# Changing a minibinder against a mycobacterial beta-lactamase

The target is a class A beta-lactamase catalytic domain-containing protein from Mycobacteriaceae.

Target sequence: MRRPLRLFTSGAAVSLLAACTATGYSAQPVSPGPRLTVTAPLGTMAPLPEIPPDEPAPAFAGLADRERQATTQAAAAGADITAAVLDRNTGQLVTNGNTMPIAIASVVKLFIADDLLLQAAQGRATLTPEDHKMLNVMLRSSDDSAAEVFWNRSGGSAIVDRIVQRYGLKSTRRPGNGRWFNTISTAPDLVRYYDMLLSGAGGLPRKQVDLMLSYLSASTPTAPDGMVPGGVYNQRFGIPEGLFAEPVAVKQGWMCCIGSDWMHLSTGVIGPDRRYIMVIGSMQAAGDDAARRTITDAVRTMFPDGRI

Starting binder: KKKERIEKMLKLFLKMLEYLLELMIKLIDKIENPDSDSDSDEDIEKDLREFKVFMLNFLNFIENFIEALKELQ

A model of the two together, with the target as the first chain:
Amino acid sequence: MRRPLRLFTSGAAVSLLAACTATGYSAQPVSPGPRLTVTAPLGTMAPLPEIPPDEPAPAFAGLADRERQATTQAAAAGADITAAVLDRNTGQLVTNGNTMPIAIASVVKLFIADDLLLQAAQGRATLTPEDHKMLNVMLRSSDDSAAEVFWNRSGGSAIVDRIVQRYGLKSTRRPGNGRWFNTISTAPDLVRYYDMLLSGAGGLPRKQVDLMLSYLSASTPTAPDGMVPGGVYNQRFGIPEGLFAEPVAVKQGWMCCIGSDWMHLSTGVIGPDRRYIMVIGSMQAAGDDAARRTITDAVRTMFPDGRI
Amino acid sequence: KKKERIEKMLKLFLKMLEYLLELMIKLIDKIENPDSDSDSDEDIEKDLREFKVFMLNFLNFIENFIEALKELQ
């Protein structure tokens, strides 16, 4: 087994790691009430009052149970799903314990764009007007030709290595055959990627982060279909279709086939304040329509009102 | 269940092969007849990139199809 297998990353081990680390520590309340504003003089580190953590989102009440229900329902339809939802304000992370490594398909376009934008921010590259057009369609409509141009320009698989190092991604790997859509990652690593992207901890400056998010929030309902020349693929599955009452900034991925399974991956940032991150992926031996419905139904089970 | 998926993957393989041949003919026609409305150098370069991307997707499909066949044995 040279490729990571979903069975090797069984949910038992992941549930222990993700659930214990993320949710237990950040659940501690501090001060009641809304945000406190305190000013301290520059040049001296006066202790600031501890800012109280934000209130847990109402949708996180019972989310772990609804996530288990979504996993069970997907399995009854023949799908193996991996799911993670992070509340960035409280640090609460809800997962289904599945950390299966998968080829992330077009989701790697996040890494390609991030790496390119950092080069530009550091003065190591100049982005032409055509480069900005290609970044736009690569992130909004998942354009494969733009991805191929930028992948080859920036050193191919080395892009993934630089992203892994910058973000500390422990289960993300370069593609074994050098084709960008075969880049390997996991739901926990993608959640970590988004969290560090939004905070700037991965090193991408705020202006470039905001540019990426502006494209992801304008994700198109369809994308060019890589398997059907001139055709389109419905990329609204999962997060945008299931969380229909929320503003979302998403990067979708899909591939037929990994083994005999359709892979669908829905990732992104949810809410007007970018408070929530969700990653949900599915492996299913079914037609594309059914596989898209399965991942959307899982999101709807987790968030029955289409909001978080 | 795997047999039905393999049959569907074979149908997809044959369909993608048909698309490949159609794309090759279209590119050859554009190169031989560059005067058409969509024959600018930028349009041909875009078509070549799209052809390359389709070829990469098809190769990936073939490799995965071969792996799926090995799992049947």
């Amino acid at each position: 087994m040279r490729r990571p297998l979903r069975l090797f990353t069984s949910g038992a081990a992941v549930s222990l790691l993700a659930a214990c680390t993320a949710t237990g520590y950040s659940a501690q309340p501090v001060s009641p009430g809304p945000r406190l504003t305190v000013t301290a003089p520059l040049g001296t580190m006066a202790p600031l009052p501890e800012i109280p953590p934000d209130e847990p989102a109402p949708a996180f009440a019972g989310l772990a149970d609804r996530e288990r229900q979504a996993t069970t329902q997907a399995a009854a339809a023949g799908a193996d799903i991996t799911a993670a939802v992070l509340d960035r304000n409280t640090g609460q992370l809800v997962t289904n314990g599945n950390t299966m490594p998968i080829a992330i398909a077009s989701v790697v376009k996040l890494f390609i764009a991030d790496d390119l934008l950092l080069q530009a921010a550091q003065g190591r590259a100049t982005l032409t007007p055509e480069d900005h057009k290609m970044l736009n369609v690569m992130l909004r409509s998942s354009d494969d030709s733009a991805a191929e141009v930028f992948w080859n320009r920036s050193g191919g698989s080395a892009i993934v290595d630089r992203i892994v190092q910058r973000y500390g991604l422990k289960s993300t790997r370069r593609p074994g055959n050098g084709r960008w859509f075969n880049t390997i990652s996991t739901a926990p690593d993608l959640v970590r990627y988004y969290d560090m992207l939004l905070s700037g901890a991965g090193g991408l400056p705020r202006k470039q982060v905001d540019l990426m998010l502006s494209y992801l929030s304008a994700s198109t309902p369809t994308a060019p279909d890589g398997m059907v020349p001139g055709g389109v693929y419905n990329q609204r599955f999962g997060i945008p279709e299931g969380l229909f009452a929320e503003p979302v900034a998403v990067k979708q991925g899909w591939m037929c086939c990994i083994g005999s399974d359709w892979m669908h991956l829905s990732t992104g940032v949810i809410g007007p304040d970018r408070r929530y991150i969700m990653v949900i992926g599915s492996m299913q031996a079914a037609g594309d329509d059914a596989a898209r419905r399965t991942i959307t139904d899982a999101v709807r089970t987790m968030f029955p009102d289409g909001r978080i | 269940k795997k047999k039905e998926r393999i049959e569907k993957m074979l149908k997809l393989f044959l369909k993608m092969l048909e698309y490949l041949l159609e794309l090759m003919i279209k590119l050859i026609d554009k190169i031989e007849n560059p005067d058409s409305d969509s024959d600018s150098d930028e349009d041909i370069e875009k078509d070549l990139r799209e052809f390359k991307v389709f070829m990469l997707n098809f190769l990936n499909f073939i490799e995965n199809f071969i792996e799926a066949l090995k799992e049947l044995q």

Every structure and effect on binding described here is a computer model's best guess, and none has been measured.

## M16Q, R49Q and V53L

Q: The starting binder is the first incumbent, or best design so far. Its Met16 (helix 1) touches target Met227, while in helix 2 its Arg49 meets target Ser145 and Val149, and its Val53 meets target Asp144 and Glu148. What do M16Q, R49Q and V53L do?

A: The modelled interface deteriorates, so the incumbent stays. Gln16 adds a hydrogen bond to the target's Met227 backbone, but Gln49 makes no lasting contact and Leu53 trades target Glu148 for Ser145. Poorer coverage of this target helix may be the cost.

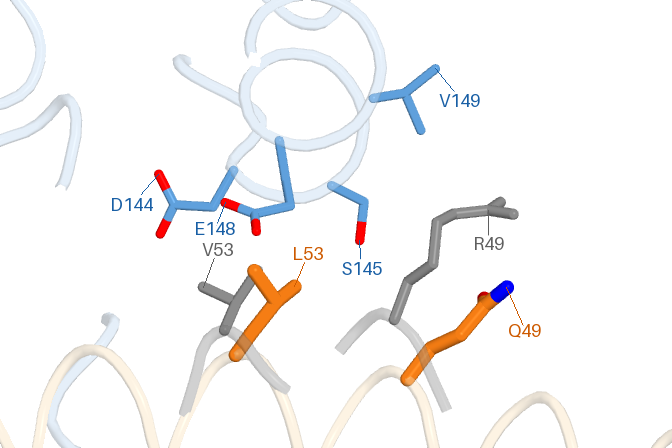
V53L and R49Q beside target Asp144, Ser145, Glu148 and Val149, with old side chains gray, new ones orange and target residues blue. The close-ups each come from a single predicted structure, whose polar contacts are dashed; the text goes by what most predictions agree on, which may be fewer bonds.

## N57H

Q: Binder Asn57, in helix 2, lies against target Gly226 and hydrogen-bonds to its backbone. How does N57H fare?

A: It is predicted to be beneficial and is carried forward. His57 still touches target Gly226, gives up the backbone bond, hydrogen-bonds to Asp144 and rests against Phe181. Its ring plausibly suits a spot with both polar and aromatic neighbours.

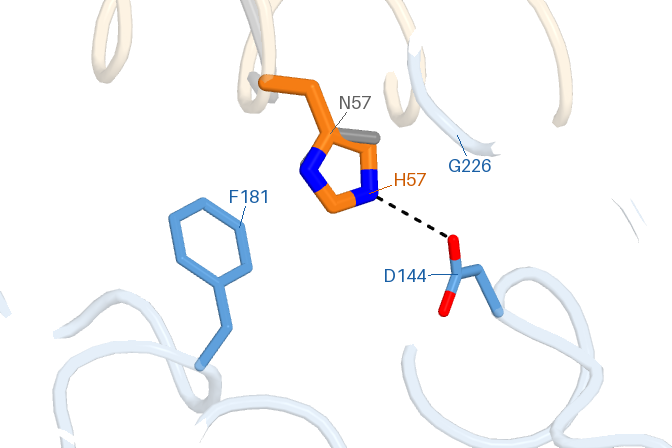
N57H with target Asp144, Phe181 and Gly226.

## V53M and H57P

Q: Binder Val53 touches target Asp144 and Glu148, one helical turn from His57 and its contacts. What follows from V53M and H57P?

A: This candidate is much less likely to bind, by the model, and is dropped. No reliable placement on the target emerges. Proline lacks the backbone NH that a helix needs and may disrupt helix 2, though Met53 could contribute.

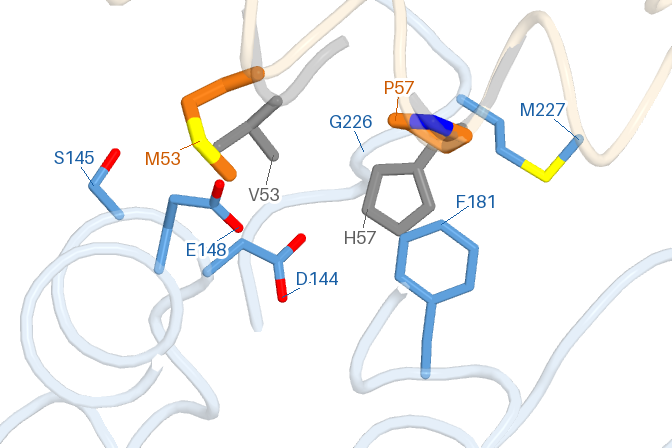
V53M and H57P near target Asp144, Glu148, Phe181 and Gly226.

## R5E, E50P and L59F

Q: Binder Arg5, in helix 1, hydrogen-bonds to the backbone of target Ser260 and Ala286. In helix 2, Glu50 and Leu59 only graze target Ser145 and Arg179, respectively. What about R5E, E50P and L59F?

A: Predicted binding is far weaker, and the incumbent stands. The binder shifts, with Glu5 just brushing target Ser260, Pro50 meeting Pro229 and Phe59 still grazing Arg179. Glutamate cannot donate arginine's hydrogen bonds, and proline may strain the helix.

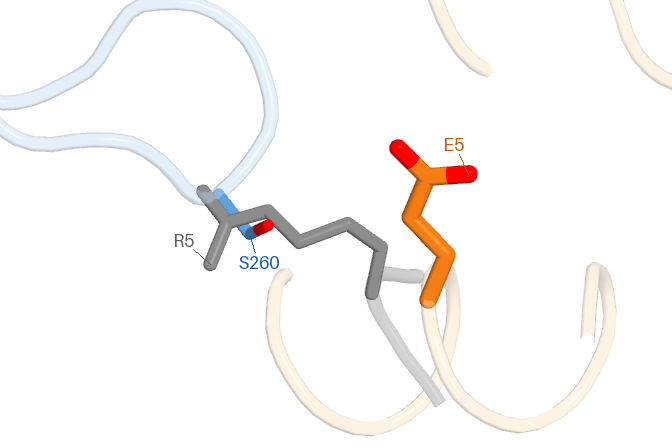
R5E near target Ser260, with the old binder laid onto the new pose.

## M9S, L56Y and H57Y

Q: Binder Met9 (helix 1) touches target Ser260, Leu56 (helix 2) touches target Arg179 and Phe181, and His57 bonds to target Asp144. Do M9S, L56Y and H57Y help?

A: No, the modelled interaction gets much weaker, and none is kept. Both tyrosines preserve their predecessors' contacts, but Ser9 only skims target Gly259, and binder Arg5 loses its bond to the Ser260 backbone. Loosening at that loop may matter, as may crowding by the rings.

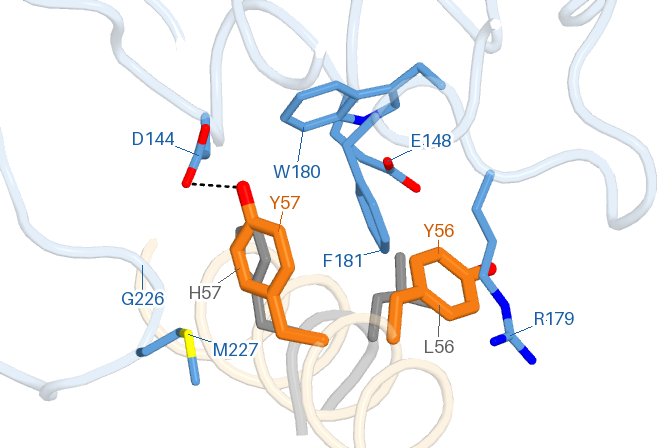
L56Y and H57Y with target Asp144, Arg179, Phe181, Gly226 and Met227.

## L12W and L56F

Q: Binder Leu12, in helix 1, rests on target Met227, and Leu56 on target Arg179 and Phe181. How do L12W and L56F compare?

A: They are predicted to be strongly deleterious and are discarded. Trp12 additionally reaches target Cys256 and Trp262, while Phe56 exchanges Arg179 for Glu148. The added bulk seems to displace the binder, whose Arg49 leaves target Ser145 and Val149 and whose Arg5 again loses its Ser260 bond.

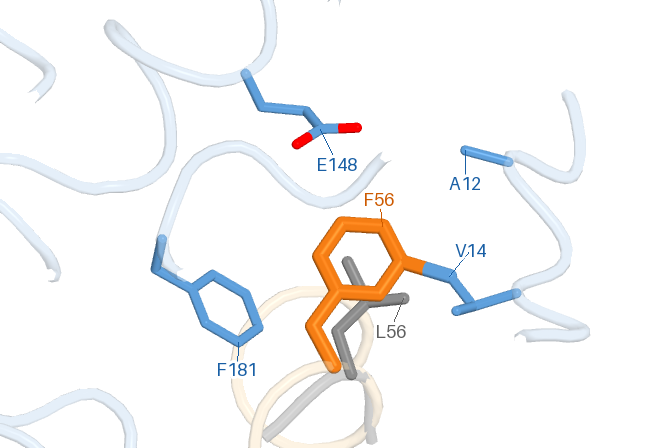
L56F near target Glu148 and Phe181, with the old binder laid onto the new pose.

## H57V

Q: Binder His57 bonds to target Asp144 and touches Phe181 and Gly226. What does H57V do alone?

A: It is predicted to be neutral, so histidine stays. Val57 keeps only target Phe181, while the binder shifts and its Arg49 and Lys52 settle against target Glu148. The Asp144 bond therefore appears dispensable, perhaps because other contacts compensate.

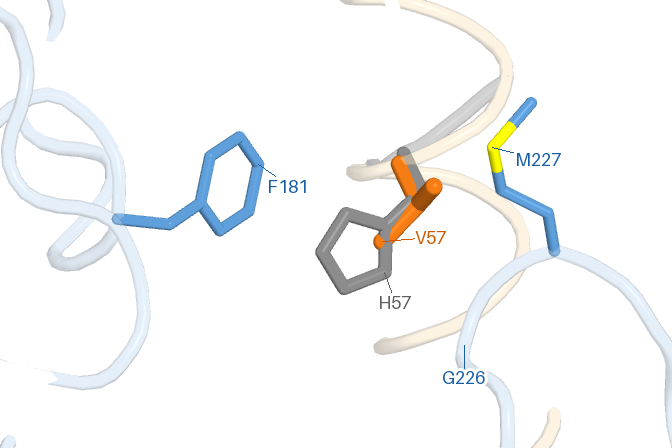
H57V near target Phe181, Gly226 and Met227, with the old binder laid onto the new pose.

## M9S and H57M

Q: With binder Met9 on target Ser260 and His57 among target Asp144, Phe181 and Gly226, what comes of M9S and H57M?

A: The candidate is predicted to bind more weakly and is set aside. The binder moves, Met57 meets target Trp180 and Phe181, and Ser9 has no stable partner. As in the earlier M9S candidate, binder Arg5 loses its Ser260 bond, which casts suspicion on serine without isolating it.

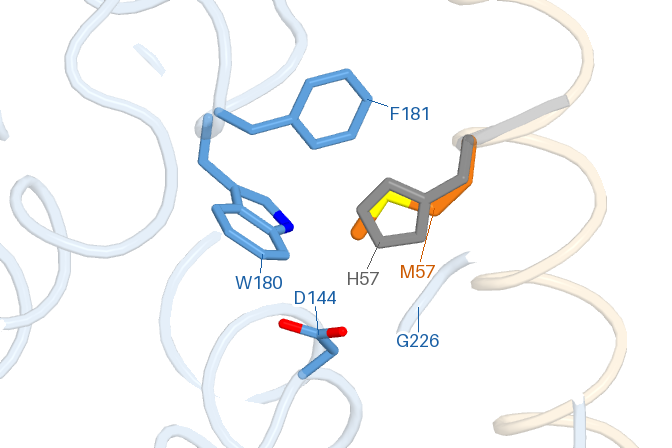
H57M with target Asp144, Trp180, Phe181 and Gly226.

## L23Q and R49I

Q: Binder Leu23, in helix 1, touches target Pro229, and Arg49 lies on target Ser145 and Val149. What is the effect of L23Q and R49I?

A: The modelled interface improves, and both join the incumbent. Gln23 retains target Pro229, while Ile49 covers Ser145, Glu148 and Val149. Binder Asn64 also gains contacts with target Ile258 and Gly259. Nonpolar isoleucine may fit the Val149 patch where glutamine made no lasting contact, though credit belongs to the pair.

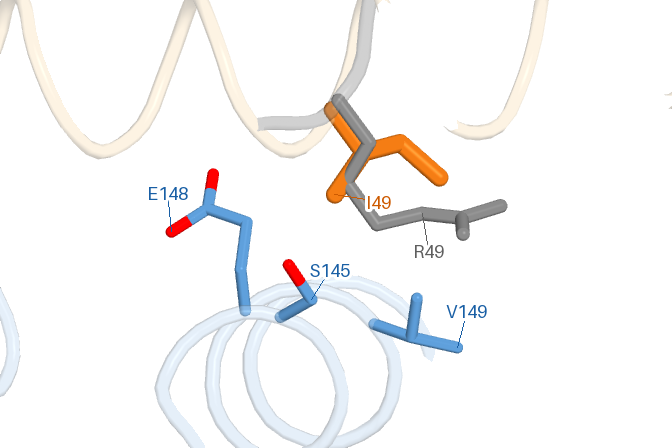
R49I with target Ser145, Glu148 and Val149.

## R5F and N64T

Q: Binder Arg5 bonds to the target backbone at Ser260 and Ala286, and Asn64 (helix 2) does so at Cys257 and Gly259. How do R5F and N64T fare?

A: Binding becomes less likely, by the model, and the incumbent remains. In a shifted pose, Phe5 lies against target Cys257 and Ser260, and Thr64 keeps only the bond to Cys257. Nonpolar contact apparently fails to replace the lost hydrogen bonds.

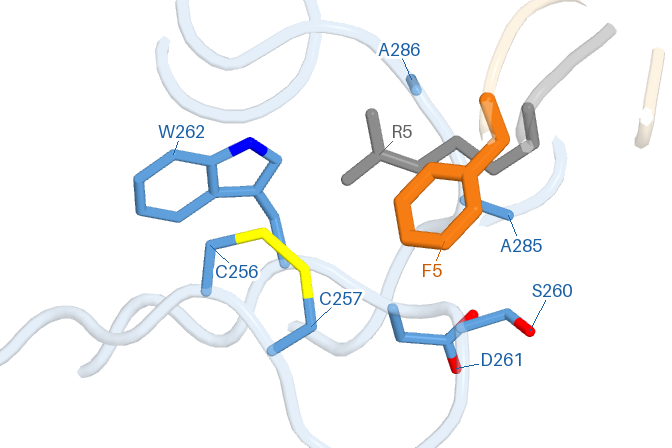
R5F near target Cys257, Ser260, Ala285 and Ala286.

## L10F, F13G and A68W

Q: Binder Leu10 and Phe13, in helix 1, have no regular target partners, while Ala68, late in helix 2, touches target Ser260. What happens with L10F, F13G and A68W?

A: The candidate is predicted to bind more tightly and becomes the incumbent. The binder shifts, and Trp68 spreads over target Gly259 and Ser260, whose small size may leave room for a broad ring. Phe10 and Gly13 stay off the target but could alter how the helices sit together.

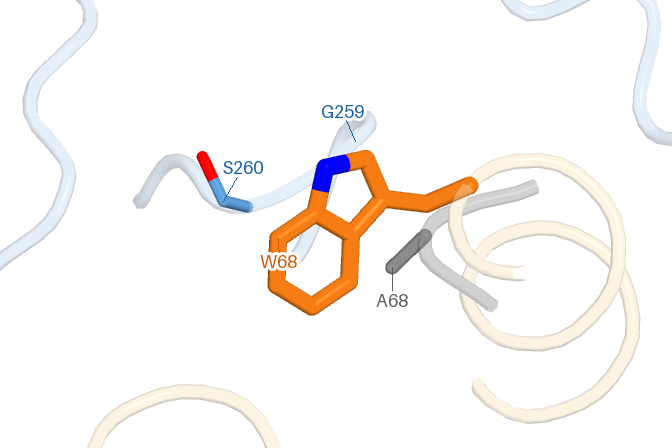
A68W with target Gly259 and Ser260, the old binder laid onto the new pose.

## R5V, F54T and I62L

Q: Binder Arg5 still bonds to target Ser260 and Ala286. In helix 2, Phe54 covers target Met227 and Pro229, and Ile62 has no steady partner. What do R5V, F54T and I62L bring?

A: The modelled interaction gets weaker, so they are dropped. The binder moves, Val5 touches target Ser260 without hydrogen bonding, Thr54 merely brushes Gly226, and Leu62 stays clear. Losing both the backbone bonds and the aromatic cover is a likely cause.

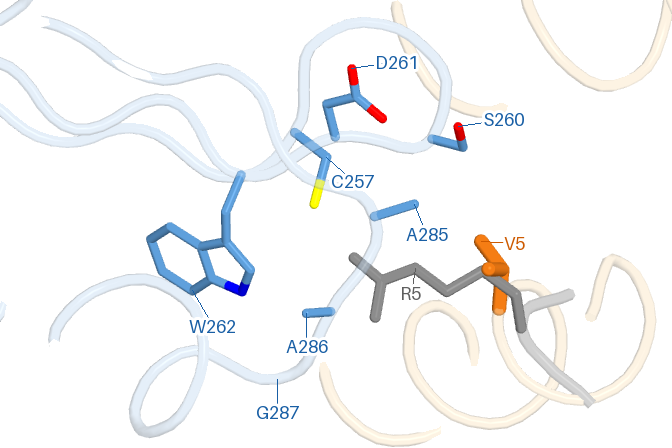
R5V near target Ser260, Ala285 and Ala286.

## I44Y, L48H and E63M

Q: In helix 2, binder Ile44 and Leu48 make no sustained target contact, while Glu63 forms a salt bridge with target Arg179. How do I44Y, L48H and E63M perform?

A: The modelled interface deteriorates sharply, and the incumbent holds. None of the new residues engages the target, and the pose changes. Uncharged methionine cannot keep the salt bridge, a plausible cause, though the other changes may disturb the binder's fold.

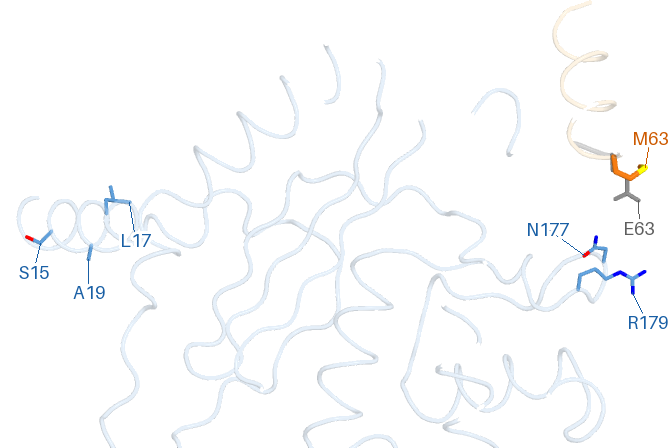
E63M near target Asn177 and Arg179, with the old side chain alongside the new.

## L12V, L48F and F61Y

Q: Binder Leu12 touches target Met227, Leu48 has no target partner, and Phe61 (helix 2) meets target Met227 and Cys256. What results from L12V, L48F and F61Y?

A: Predicted binding is about the same, and they are not adopted. The shorter Val12 hardly reaches target Met227, Phe48 stays off the target, and Tyr61 preserves the ring's contacts, which may be enough to hold this patch.

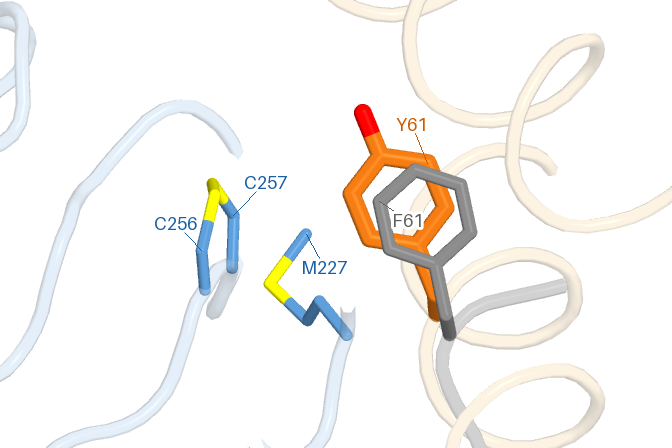
F61Y with target Met227, Cys256 and Cys257.

## M9L

Q: Binder Met9 now rests against target Cys257. Does M9L matter?

A: The modelled interaction is essentially unchanged, so methionine stays. Leu9 lightly brushes target Cys256, Cys257, Gly259 and Ser260, suggesting that another sizeable nonpolar side chain serves here.

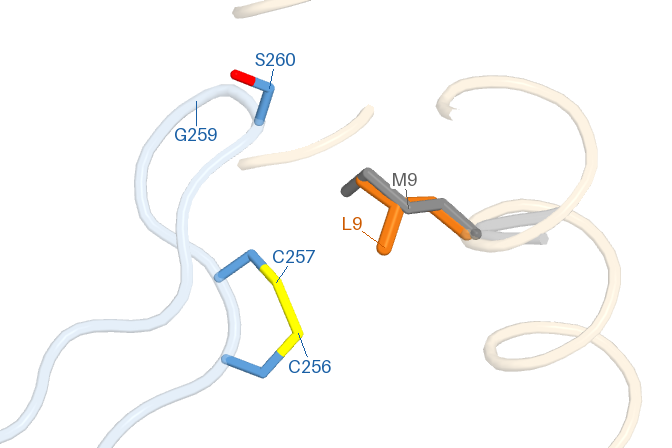
M9L with target Cys256, Cys257, Gly259 and Ser260.

## L12M, V53W and L56Q

Q: Binder Leu12 touches target Met227, Val53 touches target Asp144 and Glu148, and Leu56 touches target Phe181. What about L12M, V53W and L56Q?

A: The candidate is predicted to bind far more weakly and is discarded. Met12 adds target Cys256, Trp53 hydrogen-bonds to Ser145 and Gln56 to Arg179. However, the binder shifts and its Arg5 loses its backbone bonds, so tryptophan's bulk may be prying the interface out of place.

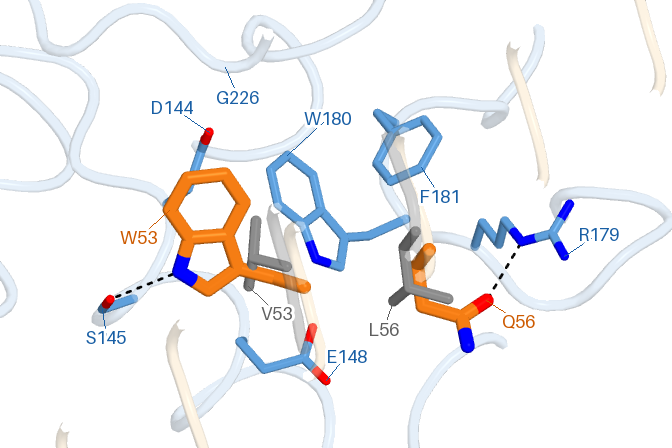
V53W and L56Q with target Asp144, Ser145, Glu148, Arg179 and Phe181.

## The resulting design

The best design carries L10F, F13G, L23Q, R49I, N57H and A68W. By the model, it is much more likely to bind than the start, and its interface is confidently predicted.

Final binder: KKKERIEKMFKLGLKMLEYLLEQMIKLIDKIENPDSDSDSDEDIEKDLIEFKVFMLHFLNFIENFIEWLKELQ

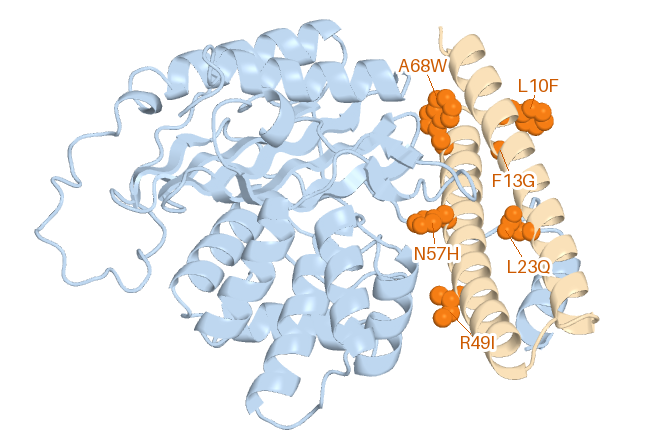
The whole final complex, with the target pale blue, the binder pale orange and side chains that differ from the start as orange spheres.

## What this target wants from a binder

The predictions favor nonpolar cover for the target's Met227–Pro229 loop, supplied by binder Leu12, Met16, Tyr19, Phe54 and Phe61 (or tyrosine there). Along the target's Asp144–Val149 helix, they favor compact Ile49 and Val53, with binder Lys52 pairing with target Glu148. Target Phe181 suits binder Leu56 and either histidine or valine at 57. The loop around target Gly259 and Ser260 accepts tryptophan at binder position 68 and methionine or leucine at 9.

They also favor keeping the polar anchors: binder Arg5 to the target's Ser260 and Ala286 backbone, Asn60 to target Asn182, Glu63 to target Arg179, and Asn64 to the target's Cys257 backbone.

The predictions disfavor replacing binder Arg5 or Glu63, proline within helix 2, serine at 9, and large rings at 12, 53 or 56, though each was tested only alongside other changes. Extra contacts seem to be a poor trade when they cost the existing anchors.